# An antibody Fv against a Hydrobacter penzbergensis response regulator receiver domain-containing protein

Target (residues unprefixed): MTVNILIADDDEVMLQIIRSVLSRGKGFQLFIARNGKEAIQIKEKNKIDLVITDLMMPYANGFEVISAFRRDPETAGVPVVIVSSIGNEEAVIEGFKLGADDFIQKPIQVGEFMSRINRLLAKSSTNLP

Starting Fv (heavy chain H:, light chain L:, each numbered sequentially): VH: QVQLKESGPGLVAPSQSLSITCTVSGFFLRFYEVNWVRQPPGKGLEWLGMIDFNGEAVYNSALKSRLSISKDNSKSQVFLKMNSLHTDDTARYYCARRPSGYLEYWGQGTTLTVSS VL: DIQMTQSPASLSASVGETVTITCRASGNVDFDLAWYQQKQGKSPQLLVYYVSKLADGVPSRFSGSGSGTQYSLKINSLQPEDFGSYYCQHDEDYPLTFGGGTKLEIK

All structures and binding changes described here are computed predictions, not measurements.

## Design 1: H:F28R

Is H:F28R predicted to bind more tightly or loosely than the reference, the best design so far (here, the starting Fv)?

Result: More loosely. In CDR-H1, H:Phe28 packs against the target's Glu90. Arginine makes a salt bridge instead, while H:Gly26 loses its backbone hydrogen bond to Lys97. An exposed charge pair may not repay those losses, even with new contacts elsewhere.

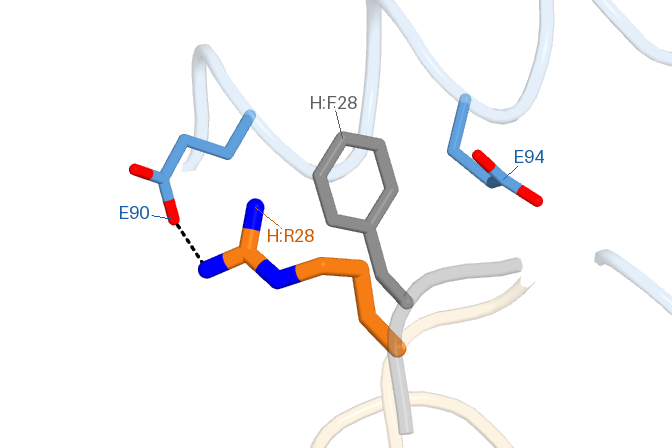
H:F28R beside Glu90 and Glu94, with the old side chain gray, the new one orange and target residues blue. Here and below, any dashes link polar atoms that lie close in one sampled model; the text follows the consensus of the predictions, so the two can differ.

## Design 2: H:Y32S

Does H:Y32S send predicted binding up or down, or leave it flat?

Result: Sharply down. H:Tyr32 in CDR-H1 both packs against and hydrogen-bonds to Glu94, on a target helix. The serine variant cannot be placed reliably. Serine retains a hydroxyl but probably lacks the ring's reach and surface.

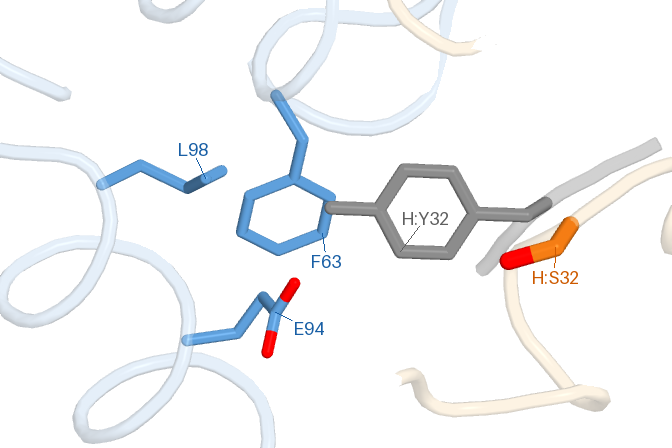
H:Y32S overlaid on the earlier pose, near Phe63, Glu94 and Leu98.

## Design 3: H:Y32I and L:D91Y

With H:Y32I and L:D91Y, is affinity predicted to be lost or gained?

Result: Much is lost, and the pose is uncertain. Isoleucine cannot reproduce tyrosine's hydrogen bond to Glu94. In CDR-L3, a bulky ring replaces L:Asp91, which only grazes Lys37. Either change could be responsible.

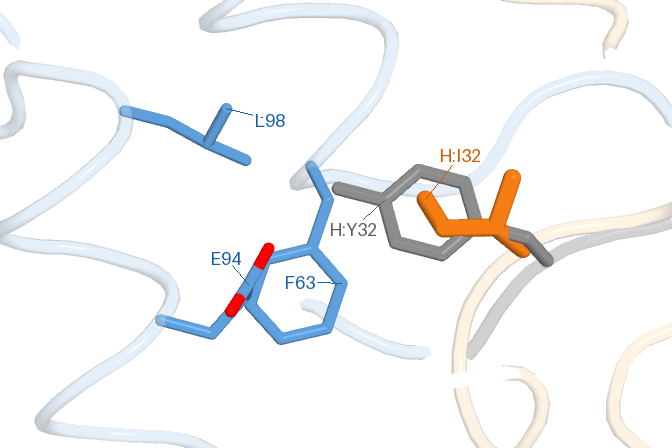
H:Y32I near Phe63, Glu94 and Leu98.

## Design 4: H:R30Q, H:N54L and H:R98Y

Do H:R30Q, H:N54L and H:R98Y help or hurt predicted binding?

Result: They hurt, and no dependable pose emerges. Neutral glutamine cannot keep the salt bridge from H:Arg30 to Glu90. In the reference, H:Asn54 (CDR-H2) has no consistent contact and H:Arg98 (CDR-H3) only brushes Tyr59 and Glu64. The lost charges may matter, but no change is isolated.

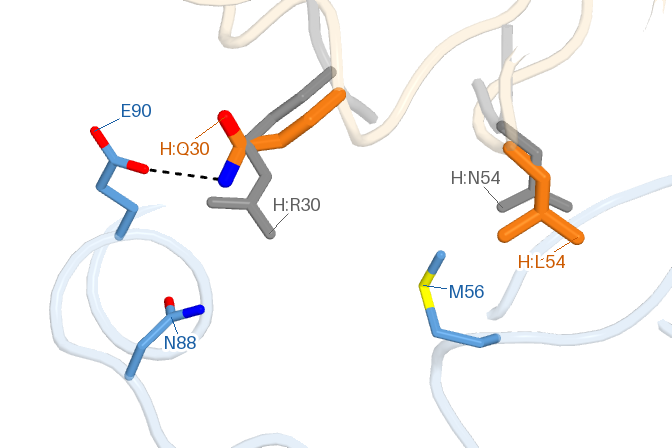
H:R30Q and H:N54L with Met56, Asn88 and Glu90.

## Design 5: H:F53K, H:N54M and L:Y50H

How do H:F53K, H:N54M and L:Y50H alter the modelled interaction?

Result: It is greatly diminished. The reference sets H:Phe53 (CDR-H2) against Met56 and L:Tyr50 (CDR-L2) against Ile40. Lysine may suit a nonpolar neighbour poorly, but with several changes and no trustworthy pose, the cause stays open.

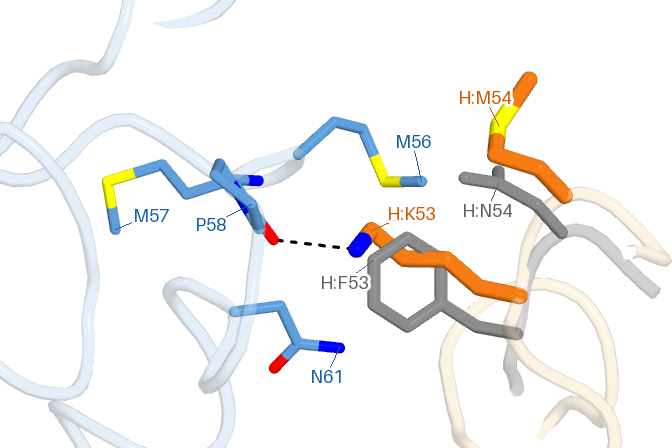
H:F53K and H:N54M near Met56, Met57, Pro58 and Asn61.

## Design 6: L:Y49Q, L:Y50L and L:D56N

Do L:Y49Q, L:Y50L and L:D56N make a tighter or looser predicted binder?

Result: Looser, with an unresolved pose. The changes remove the framework ring of L:Tyr49 from Arg71 and the ring of L:Tyr50 from Ile40. They also neutralize L:Asp56 in CDR-L2, which skims Arg71. Lost packing is a plausible explanation.

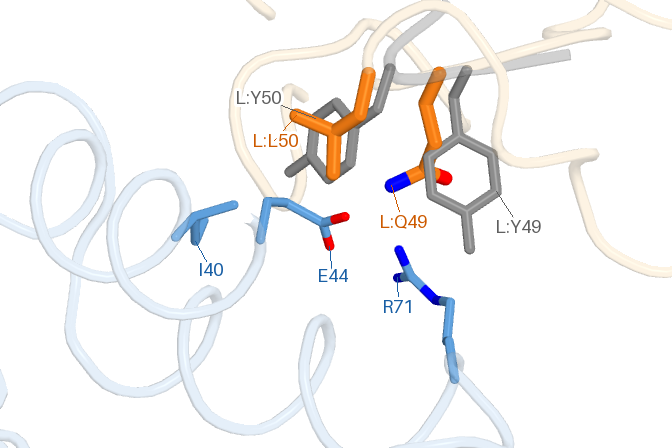
L:Y49Q and L:Y50L with Ile40, Glu44 and Arg71.

## Design 7: H:P99D

Is predicted binding up, down or flat with H:P99D?

Result: Up, so this becomes the reference. H:Pro99 in CDR-H3 hardly meets Glu64, and aspartate puts a like charge near it. L:Phe31 trades packing on Ile40 for Lys45. These contacts do not explain the gain, though removing proline may let the loop settle differently.

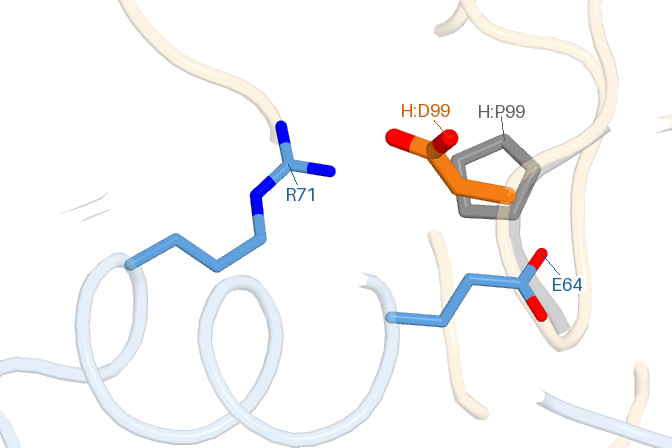
H:P99D with Glu64 and Arg71.

## Design 8: H:F53G and H:S100A

Do H:F53G and H:S100A bring a predicted loss or gain of affinity?

Result: A gain, and both are carried forward. Glycine gives up the packing on Met56. In CDR-H3, the backbone hydrogen bond from H:Ser100 to Glu64 gives way to alanine's light contact with Ile40, Ala60 and Glu64. The contacts offer no clear reason for the improvement.

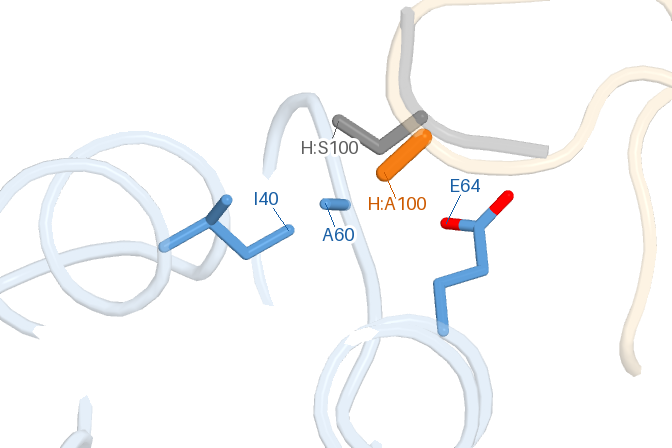
H:S100A near Ile40, Ala60 and Glu64.

## Design 9: H:G101L

Is H:G101L expected to help or hurt binding?

Result: It helps and is kept. H:Gly101 in CDR-H3 has no lasting contact, whereas leucine packs against Lys37 and Ile40, probably covering nonpolar surface on that helix. H:Ala100 also forms a backbone hydrogen bond to Glu64, L:Asp30 pairs with Lys45, and L:Tyr50 packs against Glu44.

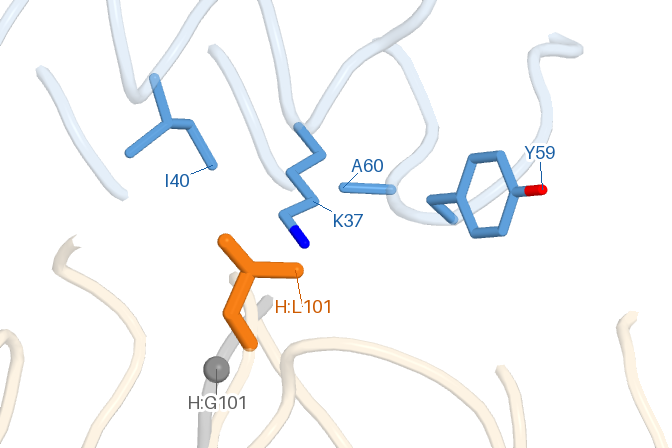
H:G101L with Lys37, Ile40, Tyr59 and Ala60.

## Design 10: H:G53F and H:E104D

What do H:G53F and H:E104D do to the predicted interaction?

Result: They leave it about the same, and the reference stands. The restored phenylalanine packs against Met56 and Asn61, and the shorter acid in CDR-H3 keeps the salt bridge to Arg71. H:Tyr102 and L:Tyr49 stop packing on Arg71, perhaps offsetting added CDR-H1 packing.

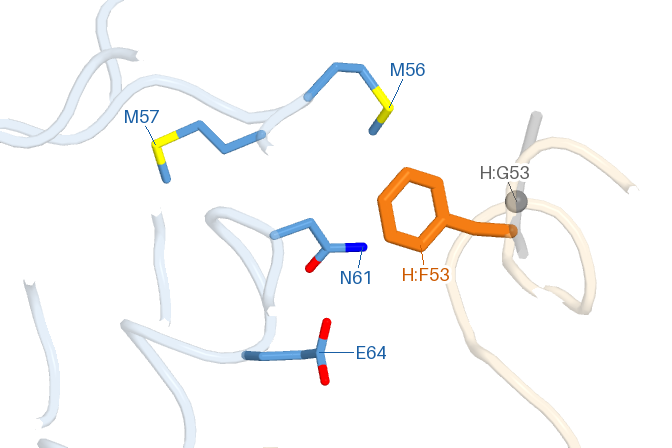
H:G53F near Met56, Met57, Asn61 and Glu64.

## Design 11: H:G53F

Is H:G53F alone a tighter or looser predicted binder than the reference?

Result: Neither, so glycine stays. The ring reaches Met56, Met57 and Asn61 to no evident benefit. This points to H:S100A as the useful change in design 8, although the background now differs, and suggests H:E104D is roughly neutral.

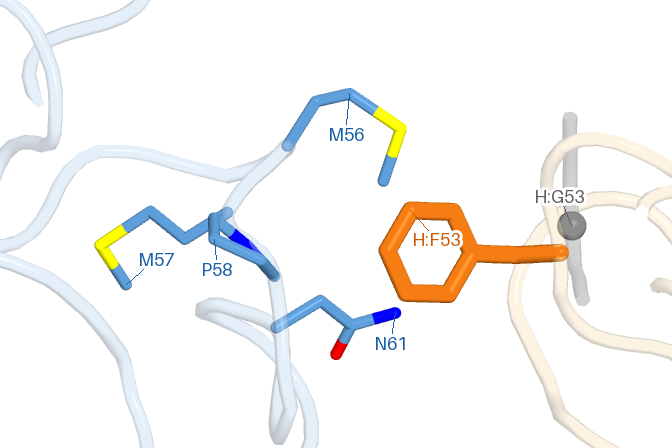
H:G53F beside Met56, Met57, Pro58 and Asn61.

## Design 12: H:R30K, H:Y102L and H:E104D

Do H:R30K, H:Y102L and H:E104D move predicted binding up or down, or leave it flat?

Result: Up, and all three enter the reference. H:Lys30 and H:Asp104 preserve the salt bridges to Glu90 and Arg71. H:Leu102 in CDR-H3 still packs on Arg71 but lacks tyrosine's hydrogen bond. H:Asp99 now pairs with Arg71 and hydrogen-bonds to Ser67, while H:Ala100 packs against Ala68. The loop seems to fit this helix better, though no single change can be credited.

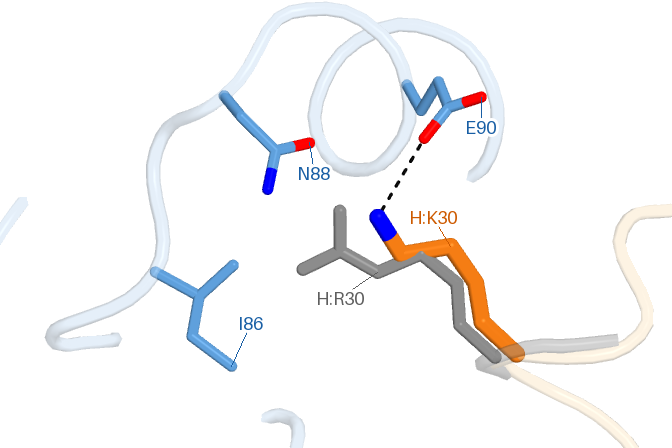
H:R30K near Ile86, Asn88 and Glu90.

## Design 13: H:F31L

Is the H:F31L variant predicted to lose or gain affinity?

Result: It loses affinity. H:Phe31 in CDR-H1 covers Phe63, Glu90, Ala91 and Glu94. Leucine keeps the backbone hydrogen bond to Asn61 but no longer packs on Glu90 or Ala91. Neighbouring contacts, including the H:Tyr32 hydrogen bond to Glu94, also disappear, suggesting that the broad ring seats the loop.

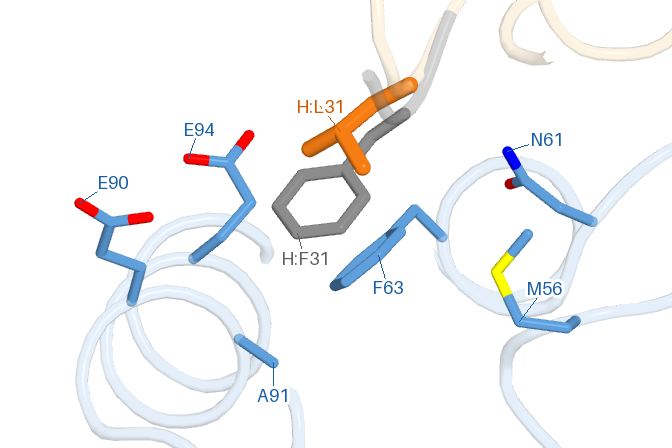
H:F31L with Asn61, Phe63, Glu90, Ala91 and Glu94.

## Design 14: L:Y49T, L:Y50K and L:D91G

In the predictions, do L:Y49T, L:Y50K and L:D91G help or hurt?

Result: They hurt badly. L:Thr49 loses the packing on Arg71, L:Lys50 keeps Glu44 but loses Ile40, and L:Gly91 remains marginal at Lys37. Hydrogen bonds from H:Arg98 to Tyr59 and L:Asp30 to Gln41 also go. As in design 6, replacing both tyrosines may be costly.

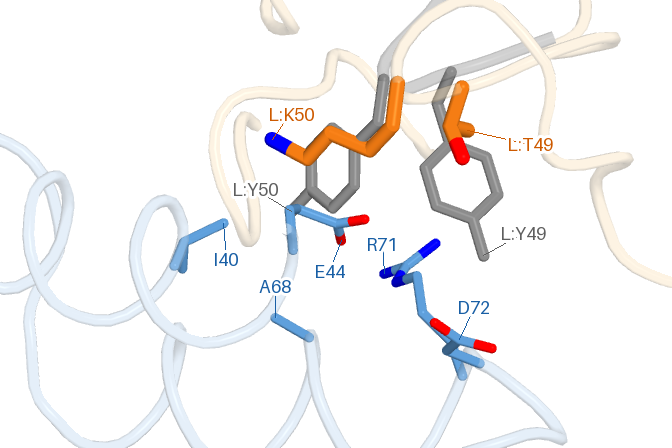
L:Y49T and L:Y50K near Ile40, Glu44, Arg71 and Asp72.

## Design 15: H:R98P

How does H:R98P alter the computed interaction?

Result: It is greatly diminished. H:Arg98 hydrogen-bonds to the backbone of Tyr59 in a target loop, whereas proline merely grazes Glu64. H:Ala100 and H:Phe31 lose packing on Glu64 and Glu94, respectively. Proline cannot donate a hydrogen bond and may also distort CDR-H3.

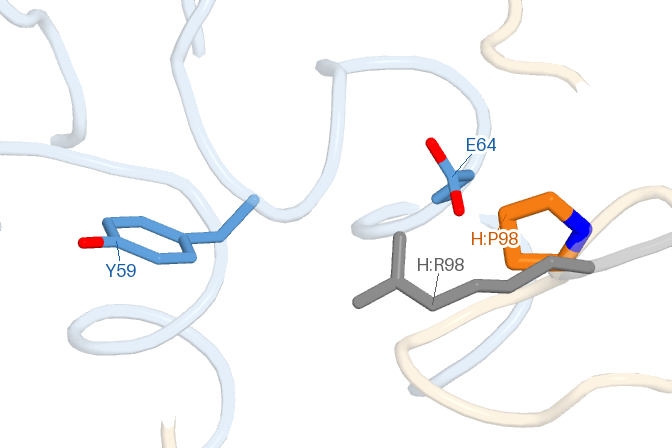
H:R98P with Tyr59 and Glu64.

## Design 16: H:G26A

Is H:G26A predicted to bind more tightly or more loosely?

Result: Neither, and the reference stays. The backbone hydrogen bond from H:Gly26 in CDR-H1 to Lys97 disappears with nothing in its place. It apparently contributes little, so its loss probably does not explain design 1.

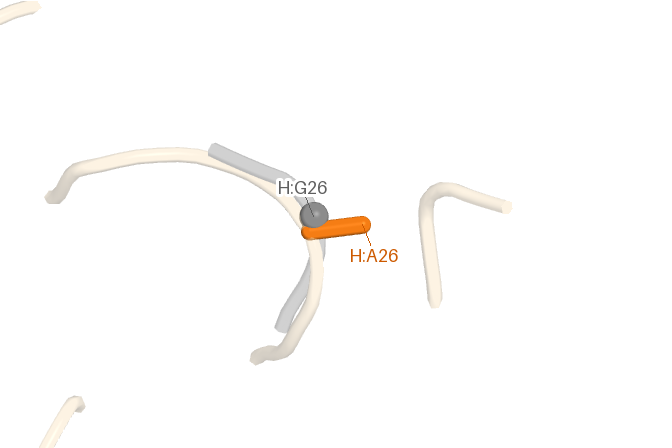
H:G26A, with no target residue close enough to draw.

## Design 17: L:Y50H

With L:Y50H, is predicted binding up, down or flat?

Result: Flat, so tyrosine stays. Histidine only brushes Ile40 and Glu44, where tyrosine packs. New contacts may compensate: L:Tyr49 hydrogen-bonds to the Arg71 backbone and L:Lys53 packs against Asp72. This tolerance suggests that design 5 suffers mainly from its heavy-chain changes, and that L:Tyr50 is not indispensable.

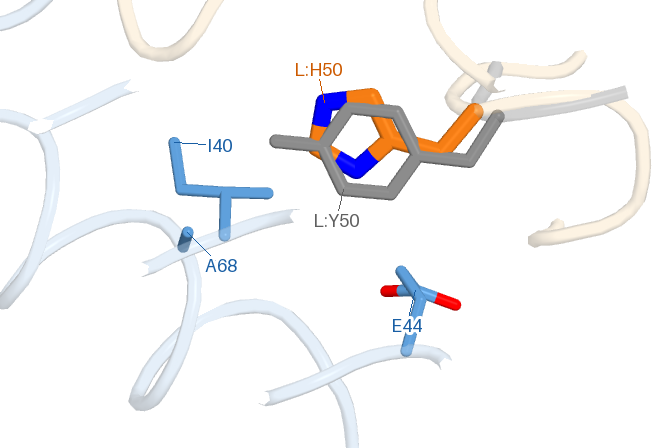
L:Y50H near Ile40, Glu44 and Ala68.

## The overall best design

Design 12 is the best, with a confidently modelled interface and far stronger predicted binding than the start. It carries H:R30K, H:F53G, H:P99D, H:S100A, H:G101L, H:Y102L and H:E104D.

Final sequence: VH: QVQLKESGPGLVAPSQSLSITCTVSGFFLKFYEVNWVRQPPGKGLEWLGMIDGNGEAVYNSALKSRLSISKDNSKSQVFLKMNSLHTDDTARYYCARRDALLLDYWGQGTTLTVSS VL: DIQMTQSPASLSASVGETVTITCRASGNVDFDLAWYQQKQGKSPQLLVYYVSKLADGVPSRFSGSGSGTQYSLKINSLQPEDFGSYYCQHDEDYPLTFGGGTKLEIK

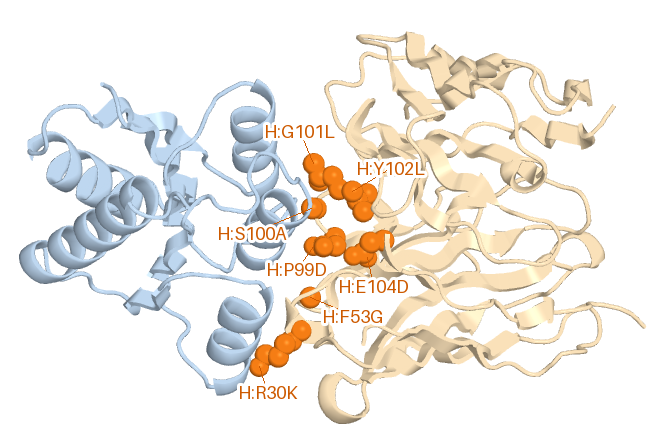
The final complex, with the target pale blue, the binder pale orange and side chains that differ from the start as orange spheres.

## What the target wants

The predictions favor aromatic residues in CDR-H1: H:Phe28 against Glu90, H:Phe31 across Phe63 and the Glu90 helix, and H:Tyr32 at Glu94. The best design also keeps a positive charge at H:30 for Glu90.

In CDR-H3, they favor H:Arg98 reaching Tyr59, a small H:Ala100 beside Glu64 and Ala68, and H:Leu101 against Lys37 and Ile40. Arg71 is met by acids at H:99 and H:104 and by packing from H:Leu102 and L:Tyr49. The light chain's L:Asp32 and L:Glu92 pair with Lys37 throughout the starting and best designs' models, though neither is varied.

Phenylalanine or glycine at H:53, alanine at H:26 and histidine at L:50 make little predicted difference. The predictions argue against replacing the CDR-H1 rings, putting proline at H:98, or removing L:Tyr49 and L:Tyr50 together.